The target is a helix-turn-helix transcriptional regulator from Lactobacillaceae: MNKPNWNLKNLRDEHKLTQYDVGKAVGVSDVTISKIELGKIKPRVELAFKLAKYFDVSVAVILGEKQLEEMK

The starting design is a 92-residue minibinder: SKARAEKAYNEAMAMLKKGGGYDPQVIDERKEVLGLVKKLIKRPGKAKEALNIAEQVKVVYRLLKSGKDDKSDLLAAIYVLRDMALEALASQ

The two are predicted to dock like this:
């Protein structure tokens, strides 16, 4: 069981996007985005890079290895 | 399982050996992860995790070859894969 991915949730909320919107942009279902945010799965490398590019953040932020500045 | 995991490992090792003159640190870190995958393949019940990690190492190679991603991002992905392998080796 993984910790919730608060970085992804906060990025999505900051951009005022639904899980469906994000999933559509990166080619996965809203269910996949929900599972990542809840910590039920980790994003695979390819998906993590797509999300990082989409939100213009380091892939480490998406992978949960680096906190967003606001979350210190 | 085990046979599929071994195939993925061999493919990832072949990609690493092709190298192409990429950053030595990225090469070394991928080699370390593949060493852990080899150990996972030998562990009962770990073949699926070994396969999953090996396939993702191949994705990192393809991203490296494309040249579109920063070294730090590639290393971050590699370090996550290493931690996954270490966690799997530490579990029953």

Binder helices 3 and 4 cover a hydrophobic patch formed by target V45, F49, V59, A60 and L63, with the charged R44, E46 and E65 alongside. All structures and binding effects here are computed, and would need experiments to confirm them.

## Trial 1: Q56L

The Q56L variant looks like a far worse binder than the starting design in the prediction. On helix 3, Q56 rests against target R44 and V45 and hydrogen-bonds to the V45 backbone. Leucine's side chain cannot make that bond, which may be why no reliable binding arrangement emerges.

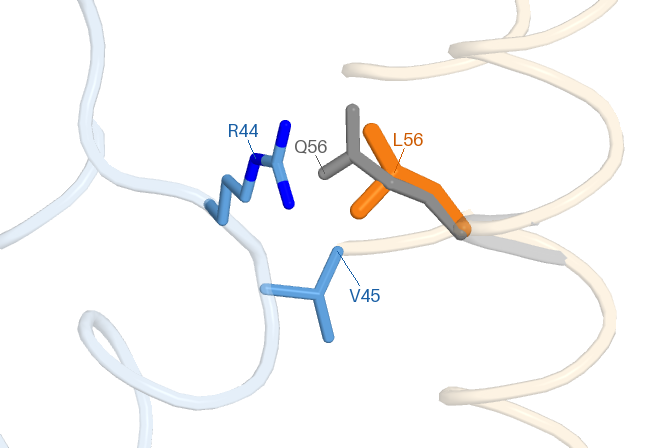
Q56L laid onto the earlier pose, with the old side chain gray, the new one orange, and target R44 and V45 blue. These views use one predicted model apiece and draw its polar contacts as dashes; the text counts only contacts that most of the models share.

## Trial 2: A76V

Carrying A76V, the binder is predicted to bind better. On helix 4, alanine touches only target A60, while valine also reaches target V59 and E65, plausibly covering more of the patch. Binder D83 also loses its like-charge encounter with E65. This becomes the running best.

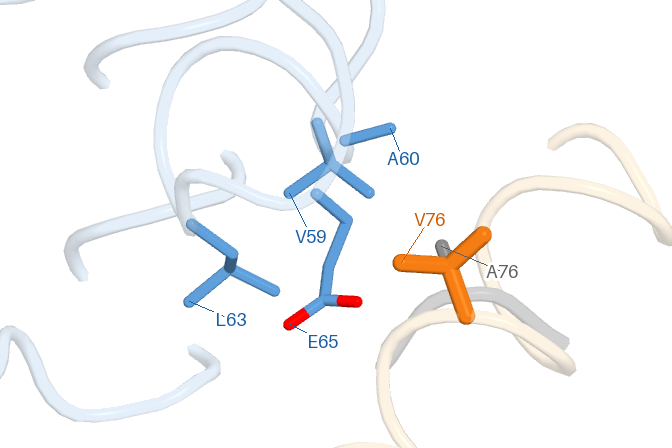
A76V with target V59, A60, L63 and E65.

## Trial 3: L63W+D69F+A77W+V80D

In silico, L63W+D69F+A77W+V80D should lower affinity sharply. Binder L63, D69 and A77 surround target F49, with D69 also forming a salt bridge to target K53, while V80 meets target L63 and E65. The variant has no convincing placement. Three aromatics may crowd F49, and the new aspartate may repel E65.

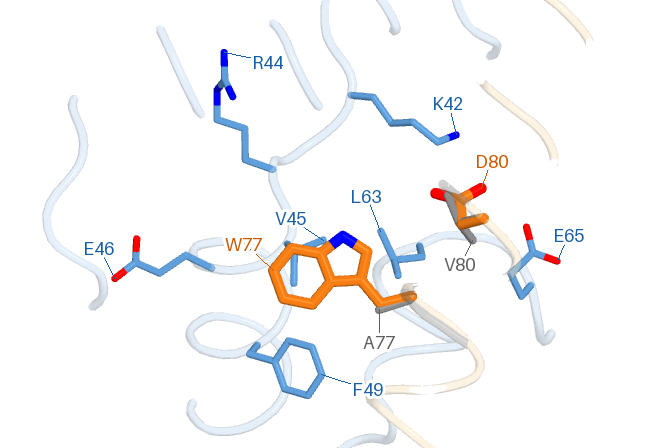
A77W and V80D overlaid on the earlier pose, near target V45, F49, L63 and E65.

## Trial 4: Q56R+D69E+D73S+L81I

Q56R+D69E+D73S+L81I is likely a major setback, leaving the complex uncertain. It alters both residues that bond to the target's backbone: Q56 at V45, and D73, on helix 4, at V59. It also changes the side chains meeting target K53 and V45 from positions 69 and 81, so no single swap can be blamed.

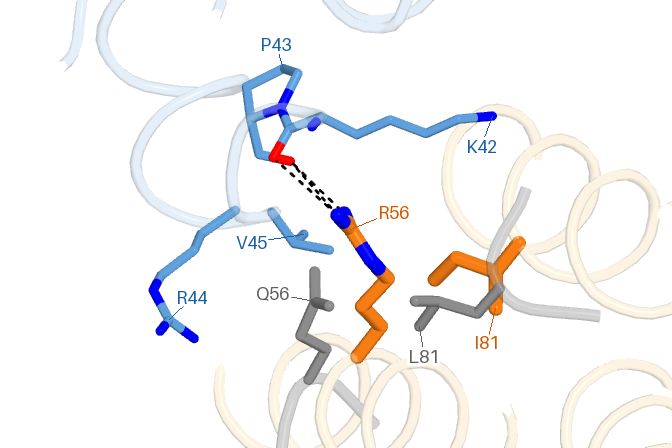
Q56R and L81I with target K42, P43, R44 and V45.

## Trial 5: L81M

Relative to the running best, L81M greatly weakens the predicted association. L81, on helix 4, leans on target V45, and with methionine the binder finds no dependable fit. Both side chains are hydrophobic, so leucine's branched shape may be what matters.

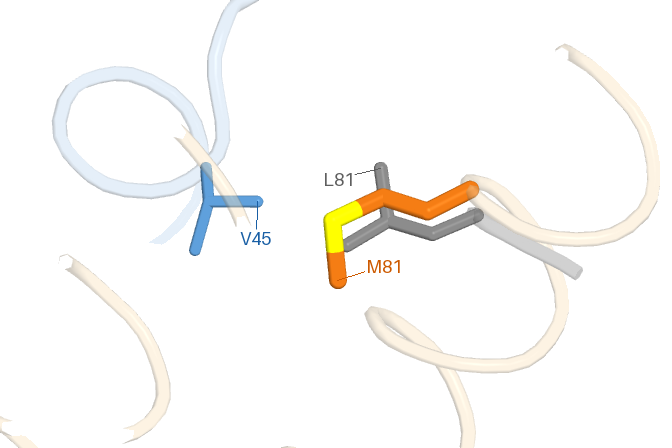
L81M beside target V45.

## Trial 6: V26I+N52D+L64S+V76A

The V26I+N52D+L64S+V76A variant looks, by computation, like a worse binder than the running best. Binder positions 26 and 64 make no lasting target contact before or after. On helix 3, N52D turns a hydrogen bond with target R44 into a salt bridge, while V76A gives up target V59 and E65. That lost packing could contribute, though its effect is not isolated here.

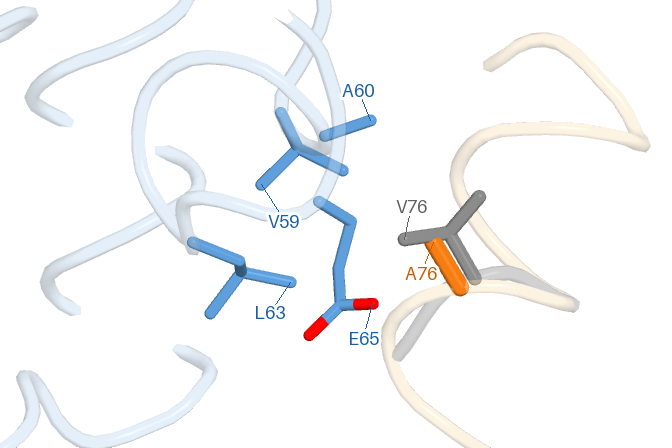
V76A with target V59, A60, L63 and E65.

## Trial 7: D73E

Carrying D73E, the binder is expected to bind far worse. D73 sits against target F49 and V59 and hydrogen-bonds to target S58 and the V59 backbone. Glutamate keeps the charge, yet no clear docking results. Its extra carbon probably pushes the carboxylate past those partners.

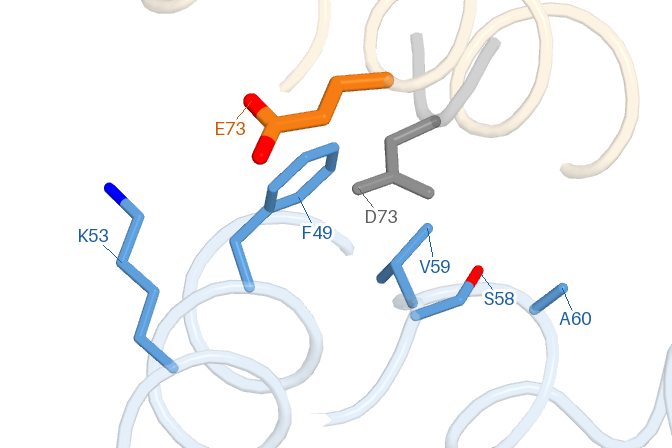
D73E overlaid on the earlier pose, with target F49, K53, S58, V59 and A60.

## Trial 8: V60I+D73K+A77K+L81I

In silico, V60I+D73K+A77K+L81I should cut affinity severely. Binder V60, A77 and L81 all touch target V45, while D73 accepts hydrogen bonds that lysine's side chain cannot. The new contacts are unresolved, but losing those bonds and putting a charge on the hydrophobic patch are both plausible costs.

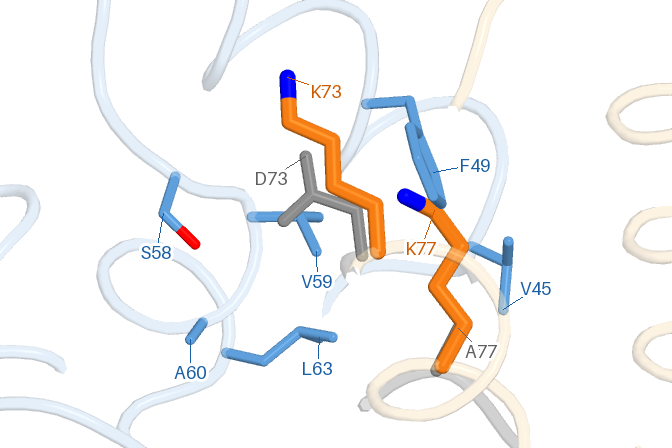
D73K and A77K overlaid on the earlier pose, near target V45, F49, S58 and V59.

## Trial 9: Q56I

Q56I is likely a large step backward, with no trustworthy bound structure. Like leucine, isoleucine offers hydrophobic surface to target R44 and V45 but no polar group for the V45 backbone. This strengthens the inference that glutamine's hydrogen bond matters.

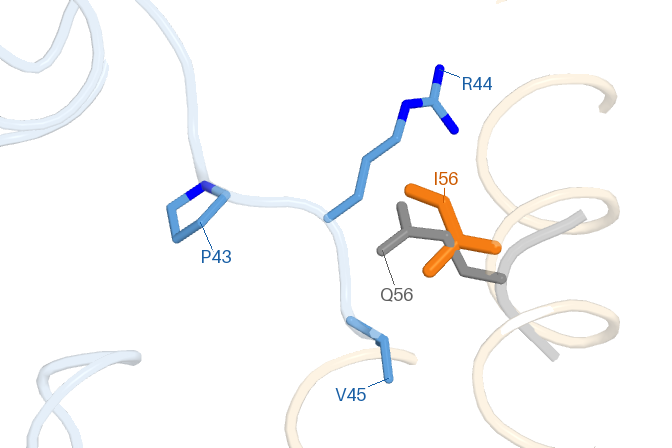
Q56I overlaid on the earlier pose, with target P43, R44 and V45.

## Trial 10: V80F

Relative to the running best, V80F greatly strengthens the modelled association. On helix 4, valine contacts target L63 and E65; phenylalanine keeps L63 and reaches target K42, which also gains a salt bridge from binder E87.

The larger ring and new charge pair apparently outweigh several costs: binder V60 leaves target V45, D73 loses its bond to the target backbone, and D83 again approaches target E65. The running best now carries A76V+V80F.

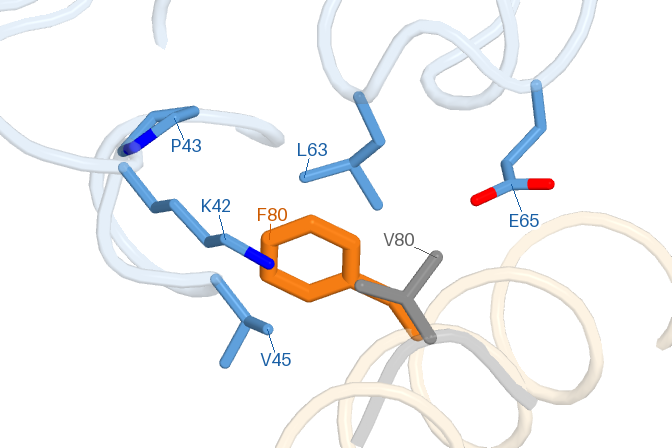
V80F with target K42, P43, V45, L63 and E65.

## Trial 11: L81Y

The L81Y variant looks like a much worse binder in the prediction. Where leucine fits against target V45, tyrosine leaves no well-defined complex. Its bulky ring and polar tip may be too much for this spot.

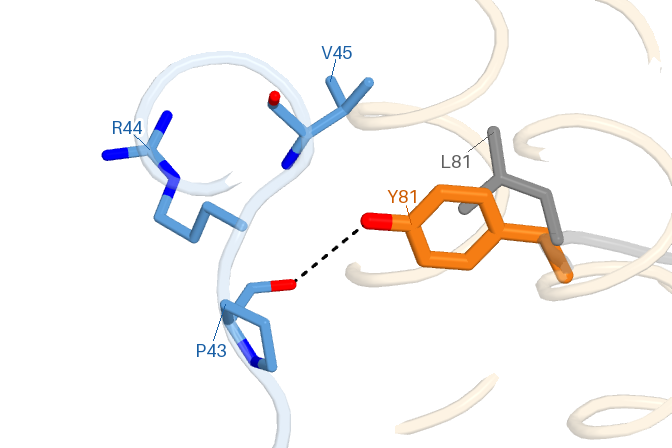
L81Y with target P43, R44 and V45.

## Trial 12: N52W+V59I+D73I+A77M

Carrying N52W+V59I+D73I+A77M, the binder is predicted to bind far more weakly, and its placement is uncertain. N52W and D73I remove the groups that hydrogen-bond to target R44 and S58. V59I and A77M add bulk beside target V45. Either lost bonding or crowding could be responsible.

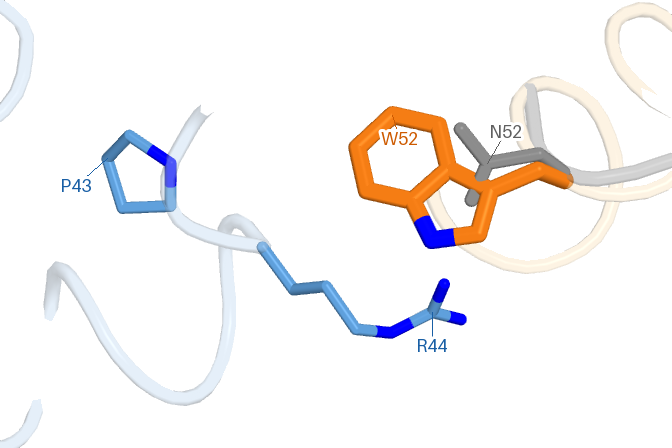
N52W overlaid on the earlier pose, with target P43 and R44.

## Trial 13: V59L+L74R+A77M+L81A

In silico, V59L+L74R+A77M+L81A should lower affinity steeply. Around target V45, binder positions 59 and 77 grow while 81 shrinks, and L74, which only grazes target F49, becomes charged. No credible complex results, perhaps because the surface cradling V45 has changed shape.

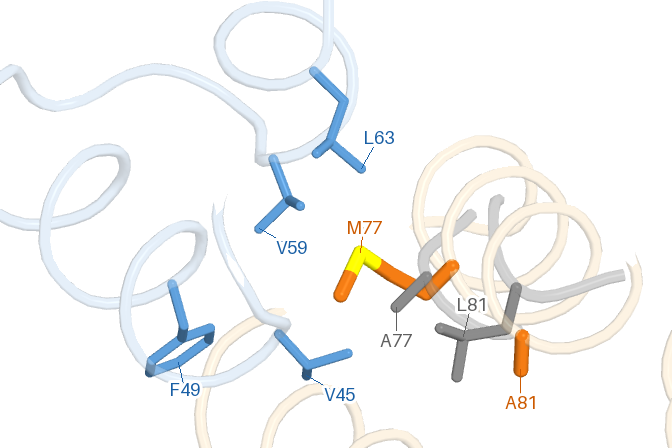
A77M and L81A with target V45, F49, V59 and L63.

## Trial 14: G19A+V59T+D69H+V76A

G19A+V59T+D69H+V76A is likely an improvement. Position 19, on helix 1, stays off the interface, though alanine generally stabilizes helices. Binder T59 keeps target V45 but drops E46, loop residue H69 still meets target F49, and A76 retreats to target A60 alone.

Elsewhere, D73 trades its bond to target S58 for one to the target V59 backbone, F80 gains a backbone hydrogen bond with target E65, and Q56 stops packing against target V45. Since valine beat alanine at 76 earlier, the other swaps may be compensating, but none can be credited alone. All four join the running best.

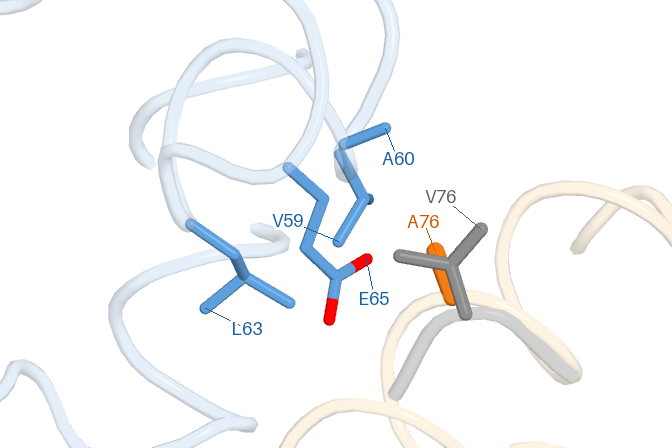
V76A beside target V59, A60, L63 and E65.

## Trial 15: Q56M+D73F+A77W+M84E

Relative to the running best, Q56M+D73F+A77W+M84E drastically weakens the computed association. It removes both side chains that bond to the target backbone, puts a large ring beside target V45 and F49, and replaces the methionine lying against target K42. Glutamate could in principle pair with that lysine, but there is no reliable structure to show it.

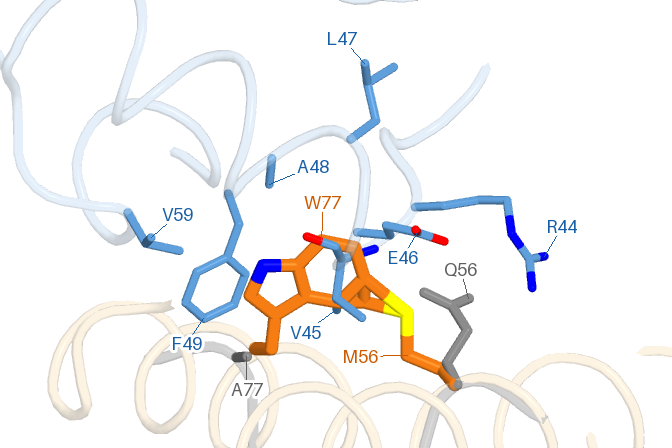
A77W and Q56M overlaid on the earlier pose, near target R44, V45, F49 and V59.

## Trial 16: A77V

The A77V variant looks, as modelled, like a far worse binder. On helix 4, valine keeps alanine's contacts with target V45 and F49 and adds target V59, while Q56 regains its packing against V45. However, D73 loses its bond to the target V59 backbone. Extra bulk may wedge the surfaces out of alignment, so more contact need not mean a better fit.

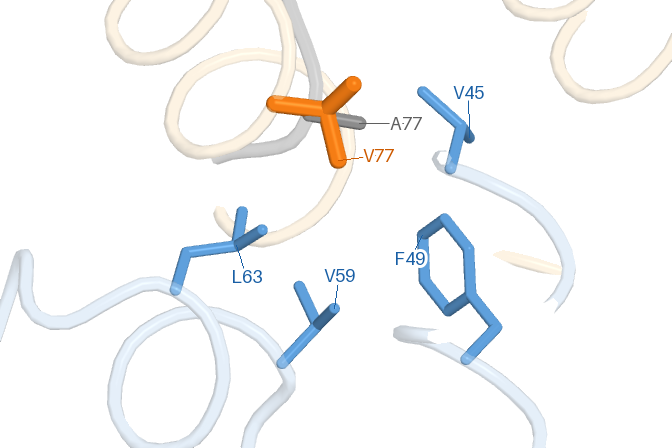
A77V with target V45, F49, V59 and L63.

## Trial 17: A76K

Carrying A76K, the binder is expected to bind worse than the running best. Lysine touches only target A60, as alanine does, and gains no salt bridge with target E65. D73 also switches its bond from the target V59 backbone to S58. That shift or the unpaired charge may explain the decline.

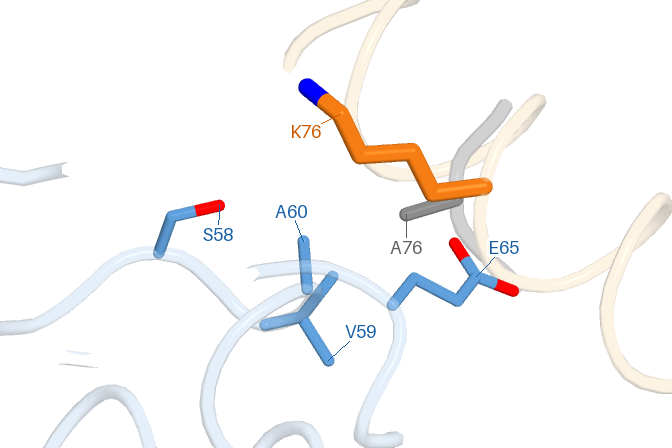
A76K with target S58, V59, A60 and E65.

## What this target wants

The overall best comes from trial 14. It carries G19A+V59T+D69H+V80F and is predicted to bind far better than the start, with a confidently modelled interface.

Its sequence is: SKARAEKAYNEAMAMLKKAGGYDPQVIDERKEVLGLVKKLIKRPGKAKEALNIAEQVKTVYRLLKSGKHDKSDLLAAIYFLRDMALEALASQ

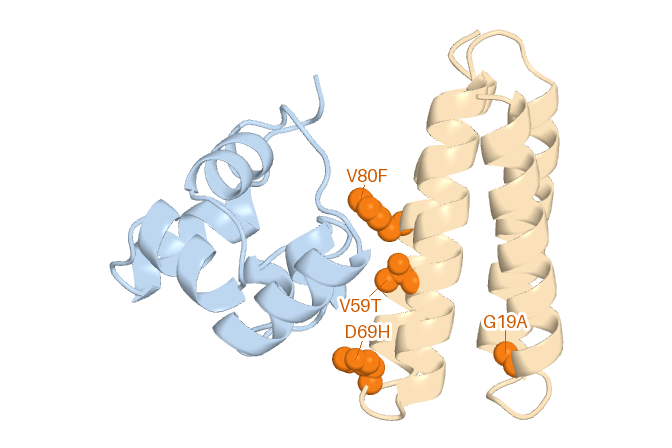
The final complex, with the target pale blue, the binder pale orange, and side chains that differ from the start as orange spheres.

The predictions favor a close fit around target V45 and F49, with a small alanine at binder position 77 and leucine at 81. Binder T59, L63 and H69 line the same patch, though their individual contributions are untested. The best place for bulk is position 80, where phenylalanine spans target K42, P43 and L63, and neighboring M84 and E87 also engage K42. Position 76 suits alanine or valine.

They also favor glutamine at 56 and aspartate at 73, placed to hydrogen-bond with the target backbone. Avoid hydrophobic replacements at 56, a longer acid at 73, lysine at 76 and extra bulk at 77. At 81, even the mild change to methionine carries a large predicted cost.